# Antibody substitutions against ribosomal protein uL29

The target is large ribosomal subunit protein uL29 from Symbiobacterium thermophilum.

Target sequence: MKVKEIREMSTEEIKAKVAELKEELFNLRFQLAVNNLENTARIREVRRAIAQCKTVIRERELKAQGEVKA

Starting antibody Fv, numbered sequentially along each chain: VH: QVQLVQSGAEVKKPGASVKVSCKASGYTFLRYLINWVRQAPRQGLEWMGMILPKANLARYAQKFKDRVTMTRDTSTSTVYMELSSLRSEDTAVYYCARTLAPRSPDLALAYWGQGTLVTVSS VL: DIVMTQTPLSLSVTPGQPASISCRSSESVVDSDGDNLLYWYLHKPGQPPQLLIYLASNRASGVPDRFSGSGSGTDFTLKISRVEAEDVGVYYCMQSLNLLATFGGGTKVEIK

A model of the two together, with the target as the first chain:
């Protein structure tokens, strides 16, 4: 998932995507914990996607609060 | 309304197995984990393990991993816990419990079955 | 396994007085997101356990506001601001780090 694609989404769509990605991350971690995960690289990809989504949400929160004087 | 309805009380002899069922209703069965917790007489609560019904994968407490199997039947929205090689210390009330959140590290157990008494005696 | 140690083992409380229950874990129960994976339950005679507090400090739905949870890392506290007769039972903490849960030994609360 690219940051450009995330920035085209509404904040509510991004929050829904974060919830979806967190559920996927849990399923992957569960599979790993019981030795049933073949694609361990997917865990890192999902973590990165979640971090990117949270960054965009935080940027929009800061703008809405007016905490950045520029 | 979330409901977990467990099978009835059982009396078993040492060395036998018991299979307790937990029928779920009022929610999307595959979205949530089901945990099993027991309490022996005059003892505390003891976590036995959990099942992820969508994947039919289970994770067990170390104490029980060699004797417990958790399975599910998606067509009946039912989870099963089977404990083998029963001993007298396995006499307990067995509970199934669903997590508050779907598929999350937050394993808060918000919804509980009524409990199933399993008595192991010679 | 993460060992959960509760103190005291029992409490005898005059109705309307506060109660405080401690739970200590043998290692930190904070996950990679910074959440304390710590829960409190009340087990009353003849009923299934009831979730009171999740993620250390959040009250479950329907739980009175006289119940509060606090703490982080390895040290956690459940407080009941004014104990009522319906609060009698055994209180358990639980942790769930690494998808492996363990309960504390329990704290019995009685009315004097």
């Amino acid at each position: 998932m690219k940051v450009k694609e995330i920035r085209e989404m509404s904040t509510e769509e991004i929050k829904a995507k974060v919830a979806e990605l967190k559920e996927e991350l849990f399923n992957l971690r569960f599979q790993l914990a019981v030795n049933n995960l073949e694609n361990t690289a997917r865990i890192r990809e999902v973590r990165r996607a979640i971090a990117q989504c949270k960054t965009v949400i935080r940027e929009r929160e800061l703008k809405a609060q007016g905490e950045v004087k520029a | 309304q979330v409901q977990l309805v467990q099978s009835g009380a059982e009396v078993k002899k040492p060395g036998a197995s018991v299979k307790v069922s937990c029928k779920a209703s009022g929610y999307t069965f595959l979205r949530y984990l089901i945990n099993w917790v027991r309490q022996a007489p005059r003892q505390g609560l003891e976590w036995m393990g959990m099942i992820l019904p969508k994947a039919n994968l289970a994770r067990y407490a170390q104490k029980f991993k060699d004797r417990v199997t958790m399975t599910r039947d998606t067509s009946t929205s039912t989870v099963y816990m089977e404990l083998s090689s029963l001993r007298s210390e396995d006499t307990a009330v067995y509970y199934c419990a669903r997590t508050l959140a779907p598929r999350s590290p937050d394993l808060a157990l918000a919804y509980w079955g009524q409990g199933t008494l399993v008595t192991v005696s010679s | 396994d993460i060992v959960m140690t509760q103190t005291p083992l029992s409490l005898s409380v005059t109705p309307g007085q506060p109660a405080s229950i401690s739970c200590r874990s043998s290692e930190s129960v904070v996950d990679s997101d910074g959440d304390n994976l710590l829960y409190w339950y009340l087990h009353k005679p003849g009923q299934p356990p009831q979730l009171l507090i999740y993620l250390a400090s959040n009250r479950a739905s329907g739980v009175p506001d006289r119940f509060s949870g606090s703490g982080s890392g390895t040290d956690f506290t459940l407080k009941i601001s004014r104990v009522e007769a319906e609060d009698v039972g055994v209180y358990y903490c639980m942790q769930s780090l690494n998808l492996l849960a363990t309960f504390g030994g329990g704290t019995k609360v009685e009315i004097k």

All structures and binding outcomes here are computed predictions, not measurements.

## Methionines in place of heavy-chain Ser104 and Pro105

The starting design is the first reference. Its Pro105 rests against target Phe26, which Ser104 only grazes. What is the predicted binding consequence of two methionines here?

Decline. The mutant cannot be placed on the target with confidence, so no contacts explain the result. Losing proline may loosen the CDR-H3 loop.

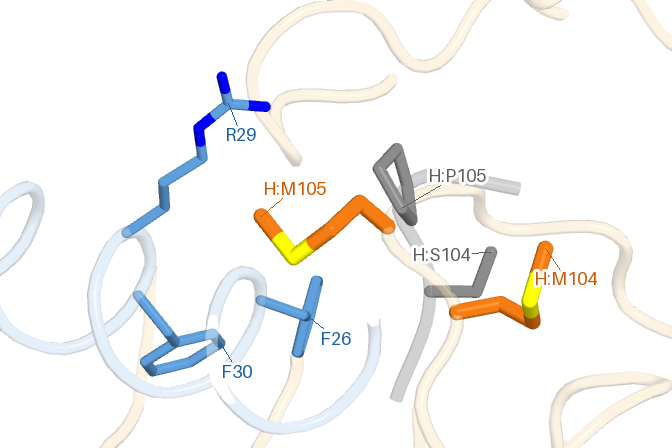
Methionines in place of heavy-chain Ser104 and Pro105, laid onto the reference pose near target Phe26, Arg29 and Phe30, with old side chains gray, new ones orange and target residues blue. In every panel, a dashed line is a polar contact in that particular model; some don't hold up in repeat predictions, and the text doesn't count them.

## Phenylalanine in place of heavy-chain Arg103

Arg103, in CDR-H3, forms a salt bridge with target Glu23 and lies against target Phe26. I need a binder at least as good as the reference. Does the phenylalanine mutant clear that bar?

Yes, and it is predicted to surpass it by far. Phe103 contacts target Glu23, Phe26 and Asn27. An aromatic ring beside Phe26 probably buries enough surface to outweigh the lost salt bridge. This mutant becomes the reference.

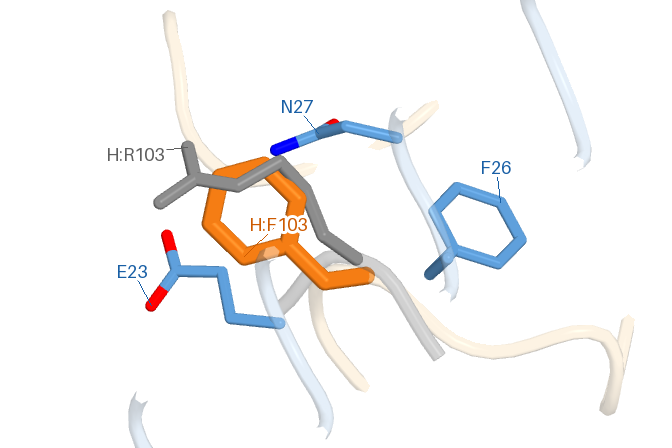
Phenylalanine in place of heavy-chain Arg103, with target Glu23, Phe26 and Asn27.

## Histidine in place of heavy-chain Leu52, arginine in place of heavy-chain Phe103

Leu52, in CDR-H2, touches target Phe30, while Phe103 meets target Glu23, Phe26 and Asn27. Is this mutant expected to keep, gain or lose binding?

It is likely to lose binding. His52 keeps Phe30 and hydrogen-bonds to Asn27, and Arg103 regains its salt bridge, but heavy-chain Leu33 parts from Phe30. Undoing the previous substitution is the probable cause, which leaves histidine's own effect unclear.

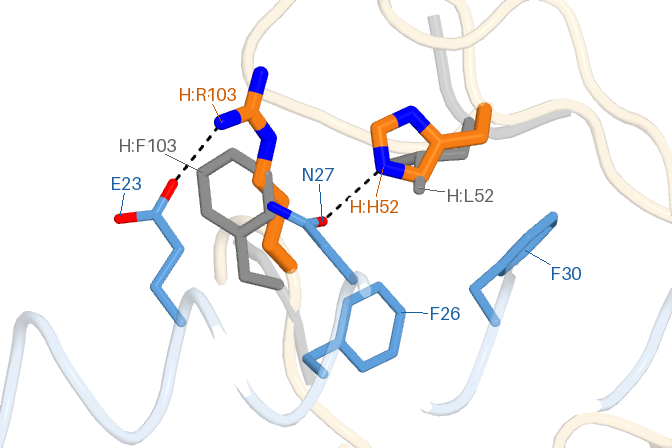
Histidine and arginine in place of heavy-chain Leu52 and Phe103, with target Glu23, Phe26, Asn27 and Phe30.

## Phenylalanine in place of heavy-chain Leu52, methionine in place of light-chain Leu99

Both leucines touch target Phe30, and Leu99, in CDR-L3, also meets target Phe26. Do these substitutions confer improved recognition of the target?

No; predicted recognition is about the same, and the reference stands. Met99 keeps both contacts. Phe52 adds target Phe26 and Asn27, but heavy-chain Phe103 loses Asn27, so the packing may simply be redistributed.

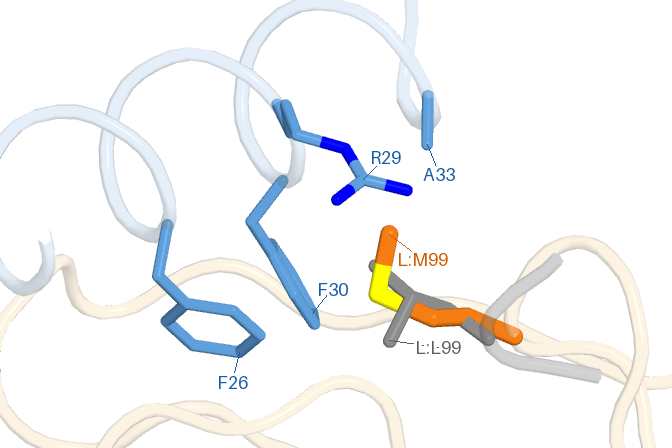
Methionine in place of light-chain Leu99, with target Phe26, Arg29, Phe30 and Ala33.

## Leucine in place of heavy-chain Ala55, aspartate in place of light-chain Ser32

Ala55, in CDR-H2, has no lasting contact with the target, and Ser32, in CDR-L1, only brushes target Arg29. What verdict describes the predicted effect on binding?

Improvement. Leu55 reaches target Asn27 and Gln31, while Asp32 holds no consistent contact in this model. Leucine's longer reach is a plausible explanation, though aspartate's attraction to Arg29 could contribute. Both substitutions enter the reference.

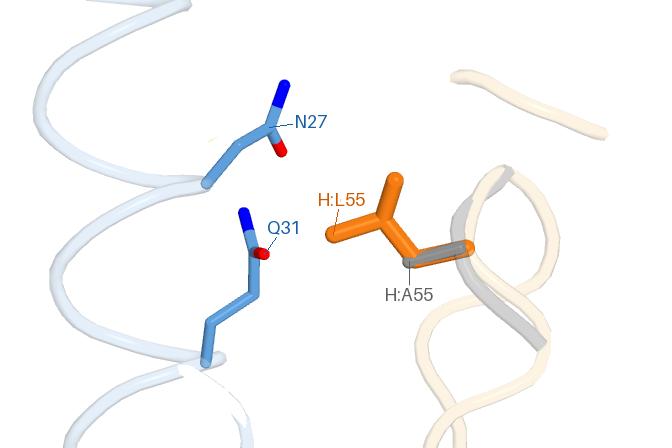
Leucine in place of heavy-chain Ala55, with target Asn27 and Gln31.

## Histidine in place of heavy-chain Arg31, tyrosine in place of light-chain Leu99

In this reference, Arg31 of CDR-H1 forms a salt bridge with target Glu23, and Leu99 sits against target Phe26 and Phe30. Is the mutant at least as good a binder?

No, it is predicted to fall short. His31 loses the bridge. Tyr99 adds target Arg29 and Ala33, but heavy-chain Leu57, Phe103 and Pro105 lose target Gln31, Asn27 and Phe26, respectively. The missing charge, displacement by the bulky tyrosine, or both could be responsible.

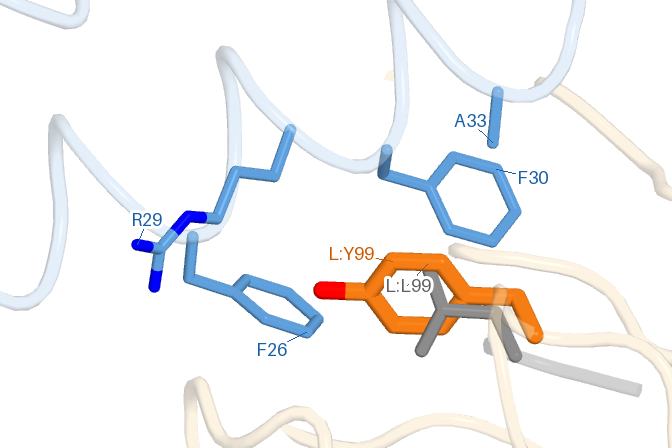
Tyrosine in place of light-chain Leu99, with target Phe26, Arg29, Phe30 and Ala33.

## Isoleucine in place of heavy-chain Leu55, leucine in place of heavy-chain Phe103

Leu55 lies along target Asn27 and Gln31, and Phe103 covers target Glu23, Phe26 and Asn27. Should we expect binding to be kept, gained or lost?

A loss is predicted. Neither new residue reaches Asn27, and heavy-chain Lys54 loses a salt bridge with Glu23. Both replacements remain hydrophobic, which suggests that shape and reach matter here too.

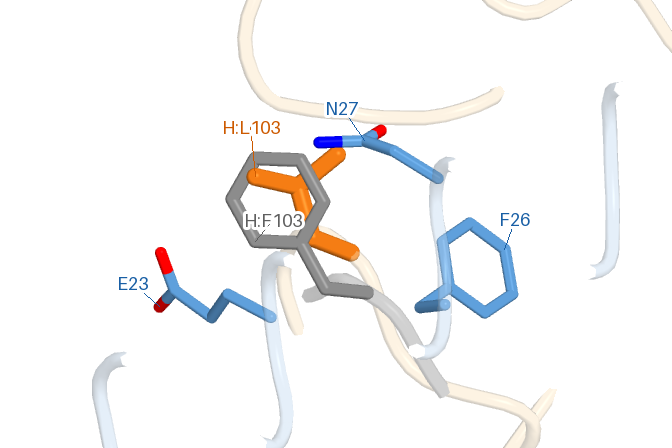
Leucine in place of heavy-chain Phe103, with target Glu23, Phe26 and Asn27.

## Glycine in place of heavy-chain Met50

Met50, in CDR-H2, presses against target Phe30. Does glycine improve recognition?

No, predicted recognition worsens. Gly50 scarcely reaches Phe30, and heavy-chain Phe103 slips off target Asn27. Removing the side chain probably leaves a gap beside the Phe30 ring and may make the backbone more mobile.

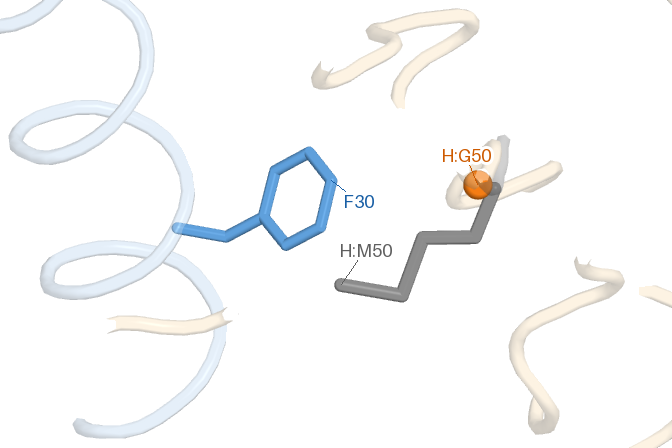
Glycine in place of heavy-chain Met50, with target Phe30.

## Tryptophan in place of heavy-chain Met50, histidine in place of heavy-chain Lys54

Met50 contacts target Phe30, and Lys54, in the same loop, pairs its charge with target Glu23. What is predicted for binding?

Decline, and a large one. No reliable bound arrangement emerges, so the reason is uncertain. Tryptophan may be too bulky for methionine's space, and a mostly neutral histidine is unlikely to sustain the salt bridge.

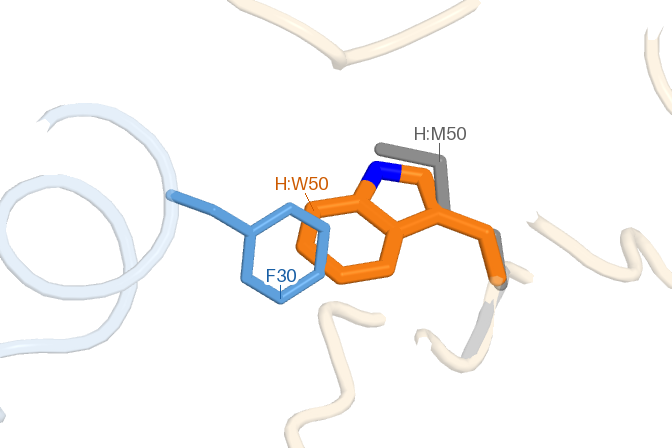
Tryptophan in place of heavy-chain Met50, laid onto the reference pose near target Phe30.

## Asparagine in place of heavy-chain Leu52, tyrosine in place of heavy-chain Lys54

Leu52 now touches target Phe26 and Phe30, and Lys54 bridges to target Glu23. I need binding that at least equals the reference. Does this mutant qualify?

Yes, it is predicted to surpass the reference, and takes its place. Asn52 hydrogen-bonds to target Asn27 while staying against Phe30. Tyr54 trades the salt bridge for packing against Asn27, and heavy-chain Leu55 gains Phe30. A closer fit around the Asn27 amide may explain the gain, though neither substitution can be credited alone.

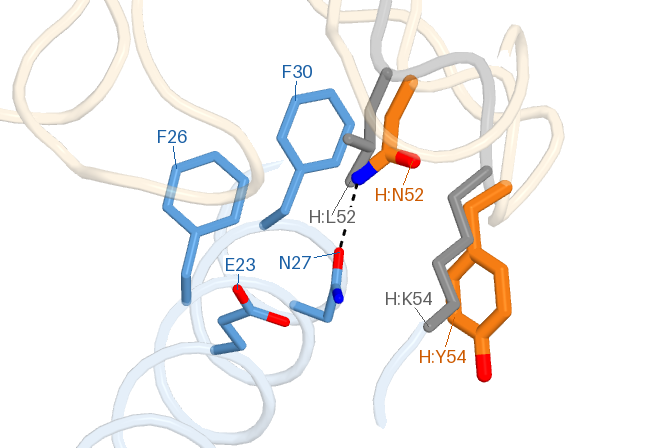
Asparagine and tyrosine in place of heavy-chain Leu52 and Lys54, with target Glu23, Phe26, Asn27 and Phe30.

## Tyrosine in place of heavy-chain Arg59, glutamate in place of light-chain Asp32

Arg59, in CDR-H2, touches target Ala33 and Val34 and hydrogen-bonds to the Ala33 backbone. In the current reference, Asp32 forms a salt bridge with target Arg29. Is the mutant expected to keep, gain or lose binding?

It is likely to keep it, and the reference is unchanged. Tyr59 gives up the hydrogen bond but adds target Phe30, and Glu32 bridges to target Arg47 as well as Arg29. The gains and the loss may roughly cancel.

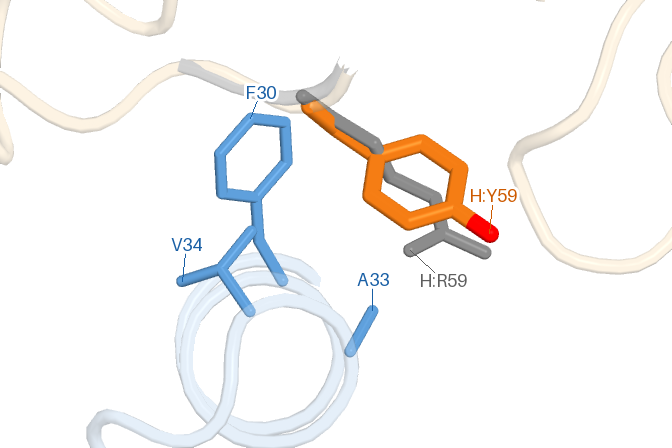
Tyrosine in place of heavy-chain Arg59, with target Phe30, Ala33 and Val34.

## Arginine in place of heavy-chain Asn52, glutamine in place of light-chain Asp32

Asn52 hydrogen-bonds to target Asn27 and touches target Phe30, while Asp32 pairs with target Arg29. Do these substitutions confer better recognition?

No, modelled recognition worsens. Arg52 keeps both contacts and adds target Phe26, but neutral Gln32 cannot form the salt bridge. Heavy-chain Arg31 loses its bridge to target Glu23, and heavy-chain Leu55 and Phe103 lose target Gln31 and Asn27, respectively. The long arginine may crowd its neighbors, compounding the lost charge pair.

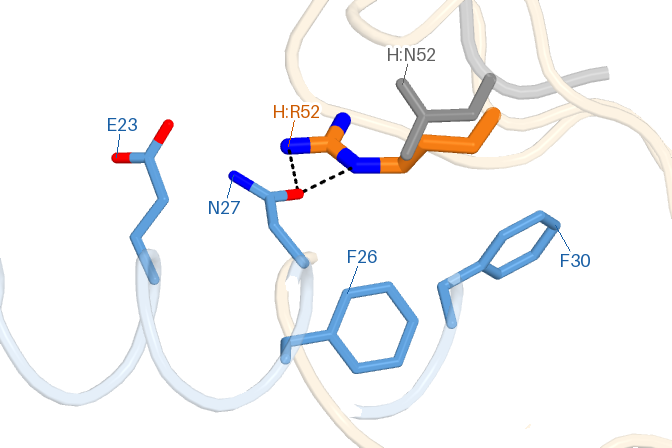
Arginine in place of heavy-chain Asn52, with target Glu23, Phe26, Asn27 and Phe30.

## Tyrosine in place of heavy-chain Leu55, histidine in place of heavy-chain Pro102

Leu55 nestles against target Asn27, Phe30 and Gln31, while Pro102, in CDR-H3, only skims target Glu23. Which verdict sums up the predicted change in binding?

Decline. Tyr55 misses Phe30, heavy-chain Tyr54 loses Asn27, and His102 remains marginal. Adjacent tyrosines may compete for room, or replacing proline may alter the shape of CDR-H3.

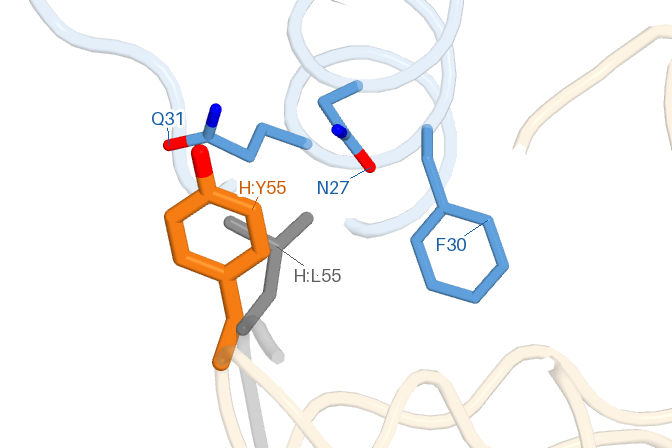
Tyrosine in place of heavy-chain Leu55, with target Asn27, Phe30 and Gln31.

## Asparagine in place of heavy-chain Phe103, valine in place of heavy-chain Ser104

Phe103 spans target Glu23, Phe26 and Asn27, while Ser104 hardly meets Phe26. Does this mutant clear the bar set by the reference?

No, its predicted binding falls far short. Asn103 retains only Glu23, and Val104 adds no contact. Light-chain Leu99 loses Phe26, and light-chain Asp32 loses its bridge to target Arg29. A small polar residue probably leaves Phe26 poorly covered, though valine may share the blame.

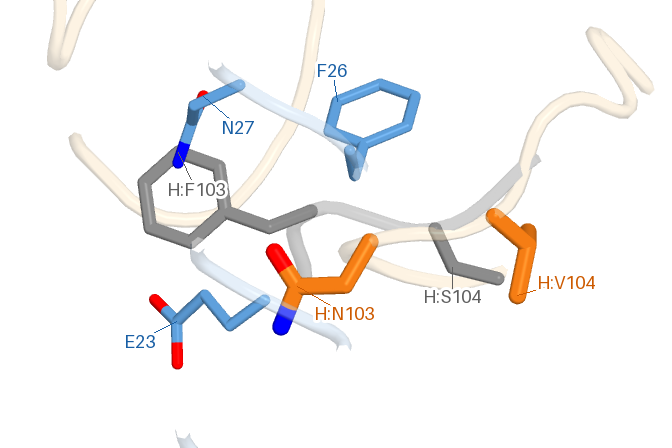
Asparagine and valine in place of heavy-chain Phe103 and Ser104, with target Glu23, Phe26 and Asn27.

## Tryptophan in place of heavy-chain Asn52, isoleucine in place of heavy-chain Ser104

Asn52 hydrogen-bonds to target Asn27 and rests on target Phe30, and Ser104 sits at the fringe of target Phe26. Would you expect this mutant to keep, gain or lose binding?

It is predicted to lose a great deal. Trp52 touches all three residues but lacks the hydrogen bond. Heavy-chain Leu55 loses Phe30, heavy-chain Phe103 loses Asn27, and light-chain Leu99 loses Phe26. Added bulk at either position may pry the surrounding contacts apart.

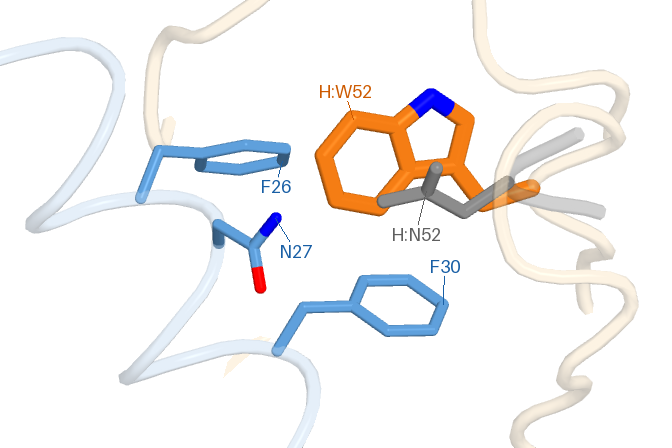
Tryptophan in place of heavy-chain Asn52, with target Phe26, Asn27 and Phe30.

## Leucine in place of heavy-chain Met50, alanine in place of heavy-chain Ser104

Met50 leans on target Phe30, and Ser104 makes only glancing contact with target Phe26. Does this pair improve recognition?

No, recognition is predicted to worsen. Leu50 and Ala104 touch what their predecessors do, so the contacts leave this unexplained. Methionine's flexibility or serine's hydroxyl may matter.

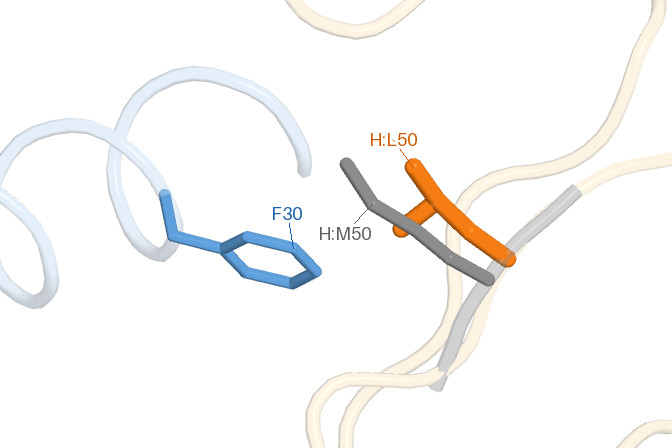
Leucine in place of heavy-chain Met50, with target Phe30.

## The resulting design and what the target favors

The best design overall has asparagine, tyrosine, leucine and phenylalanine in place of heavy-chain Leu52, Lys54, Ala55 and Arg103, respectively, and aspartate in place of light-chain Ser32. It is predicted to bind far better than the start, through a confidently modelled interface.

Its sequence: VH: QVQLVQSGAEVKKPGASVKVSCKASGYTFLRYLINWVRQAPRQGLEWMGMINPYLNLARYAQKFKDRVTMTRDTSTSTVYMELSSLRSEDTAVYYCARTLAPFSPDLALAYWGQGTLVTVSS VL: DIVMTQTPLSLSVTPGQPASISCRSSESVVDDDGDNLLYWYLHKPGQPPQLLIYLASNRASGVPDRFSGSGSGTDFTLKISRVEAEDVGVYYCMQSLNLLATFGGGTKVEIK

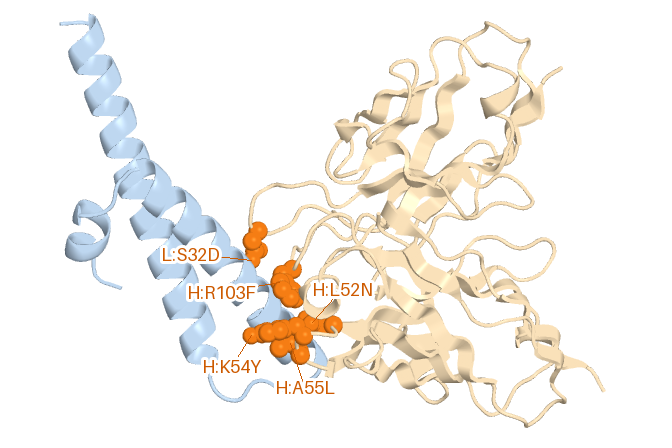
The whole final complex, with the target pale blue, the antibody pale orange and side chains that differ from the start as orange spheres.

The predictions favor close hydrophobic cover of target Phe26 and Phe30, which lie a helical turn apart. Single substitutions give the clearest evidence: heavy-chain position 103 prefers phenylalanine to arginine, and heavy-chain position 50 prefers methionine to glycine. Heavy-chain Leu33, Leu57 and Pro105 and light-chain Leu99 extend that cover.

Around target Asn27, paired substitutions favor a compact hydrogen-bonding residue at heavy-chain position 52, tyrosine at 54 and leucine at 55. At the edges, the favored design pairs heavy-chain Arg31 with target Glu23 and an acidic light-chain residue 32 with target Arg29. Heavy-chain Arg59 covers target Ala33 and Val34, where tyrosine also appears tolerable.

The predictions discourage giving up the ring of heavy-chain Phe103 or replacing heavy-chain Met50. Less certainly, since these substitutions come in pairs, they disfavor arginine or tryptophan at heavy-chain position 52, tyrosine at heavy-chain 55 or light-chain 99, and changes to heavy-chain Pro102, Ser104 or Pro105. A larger side chain that touches more of this target often comes with lost contacts elsewhere.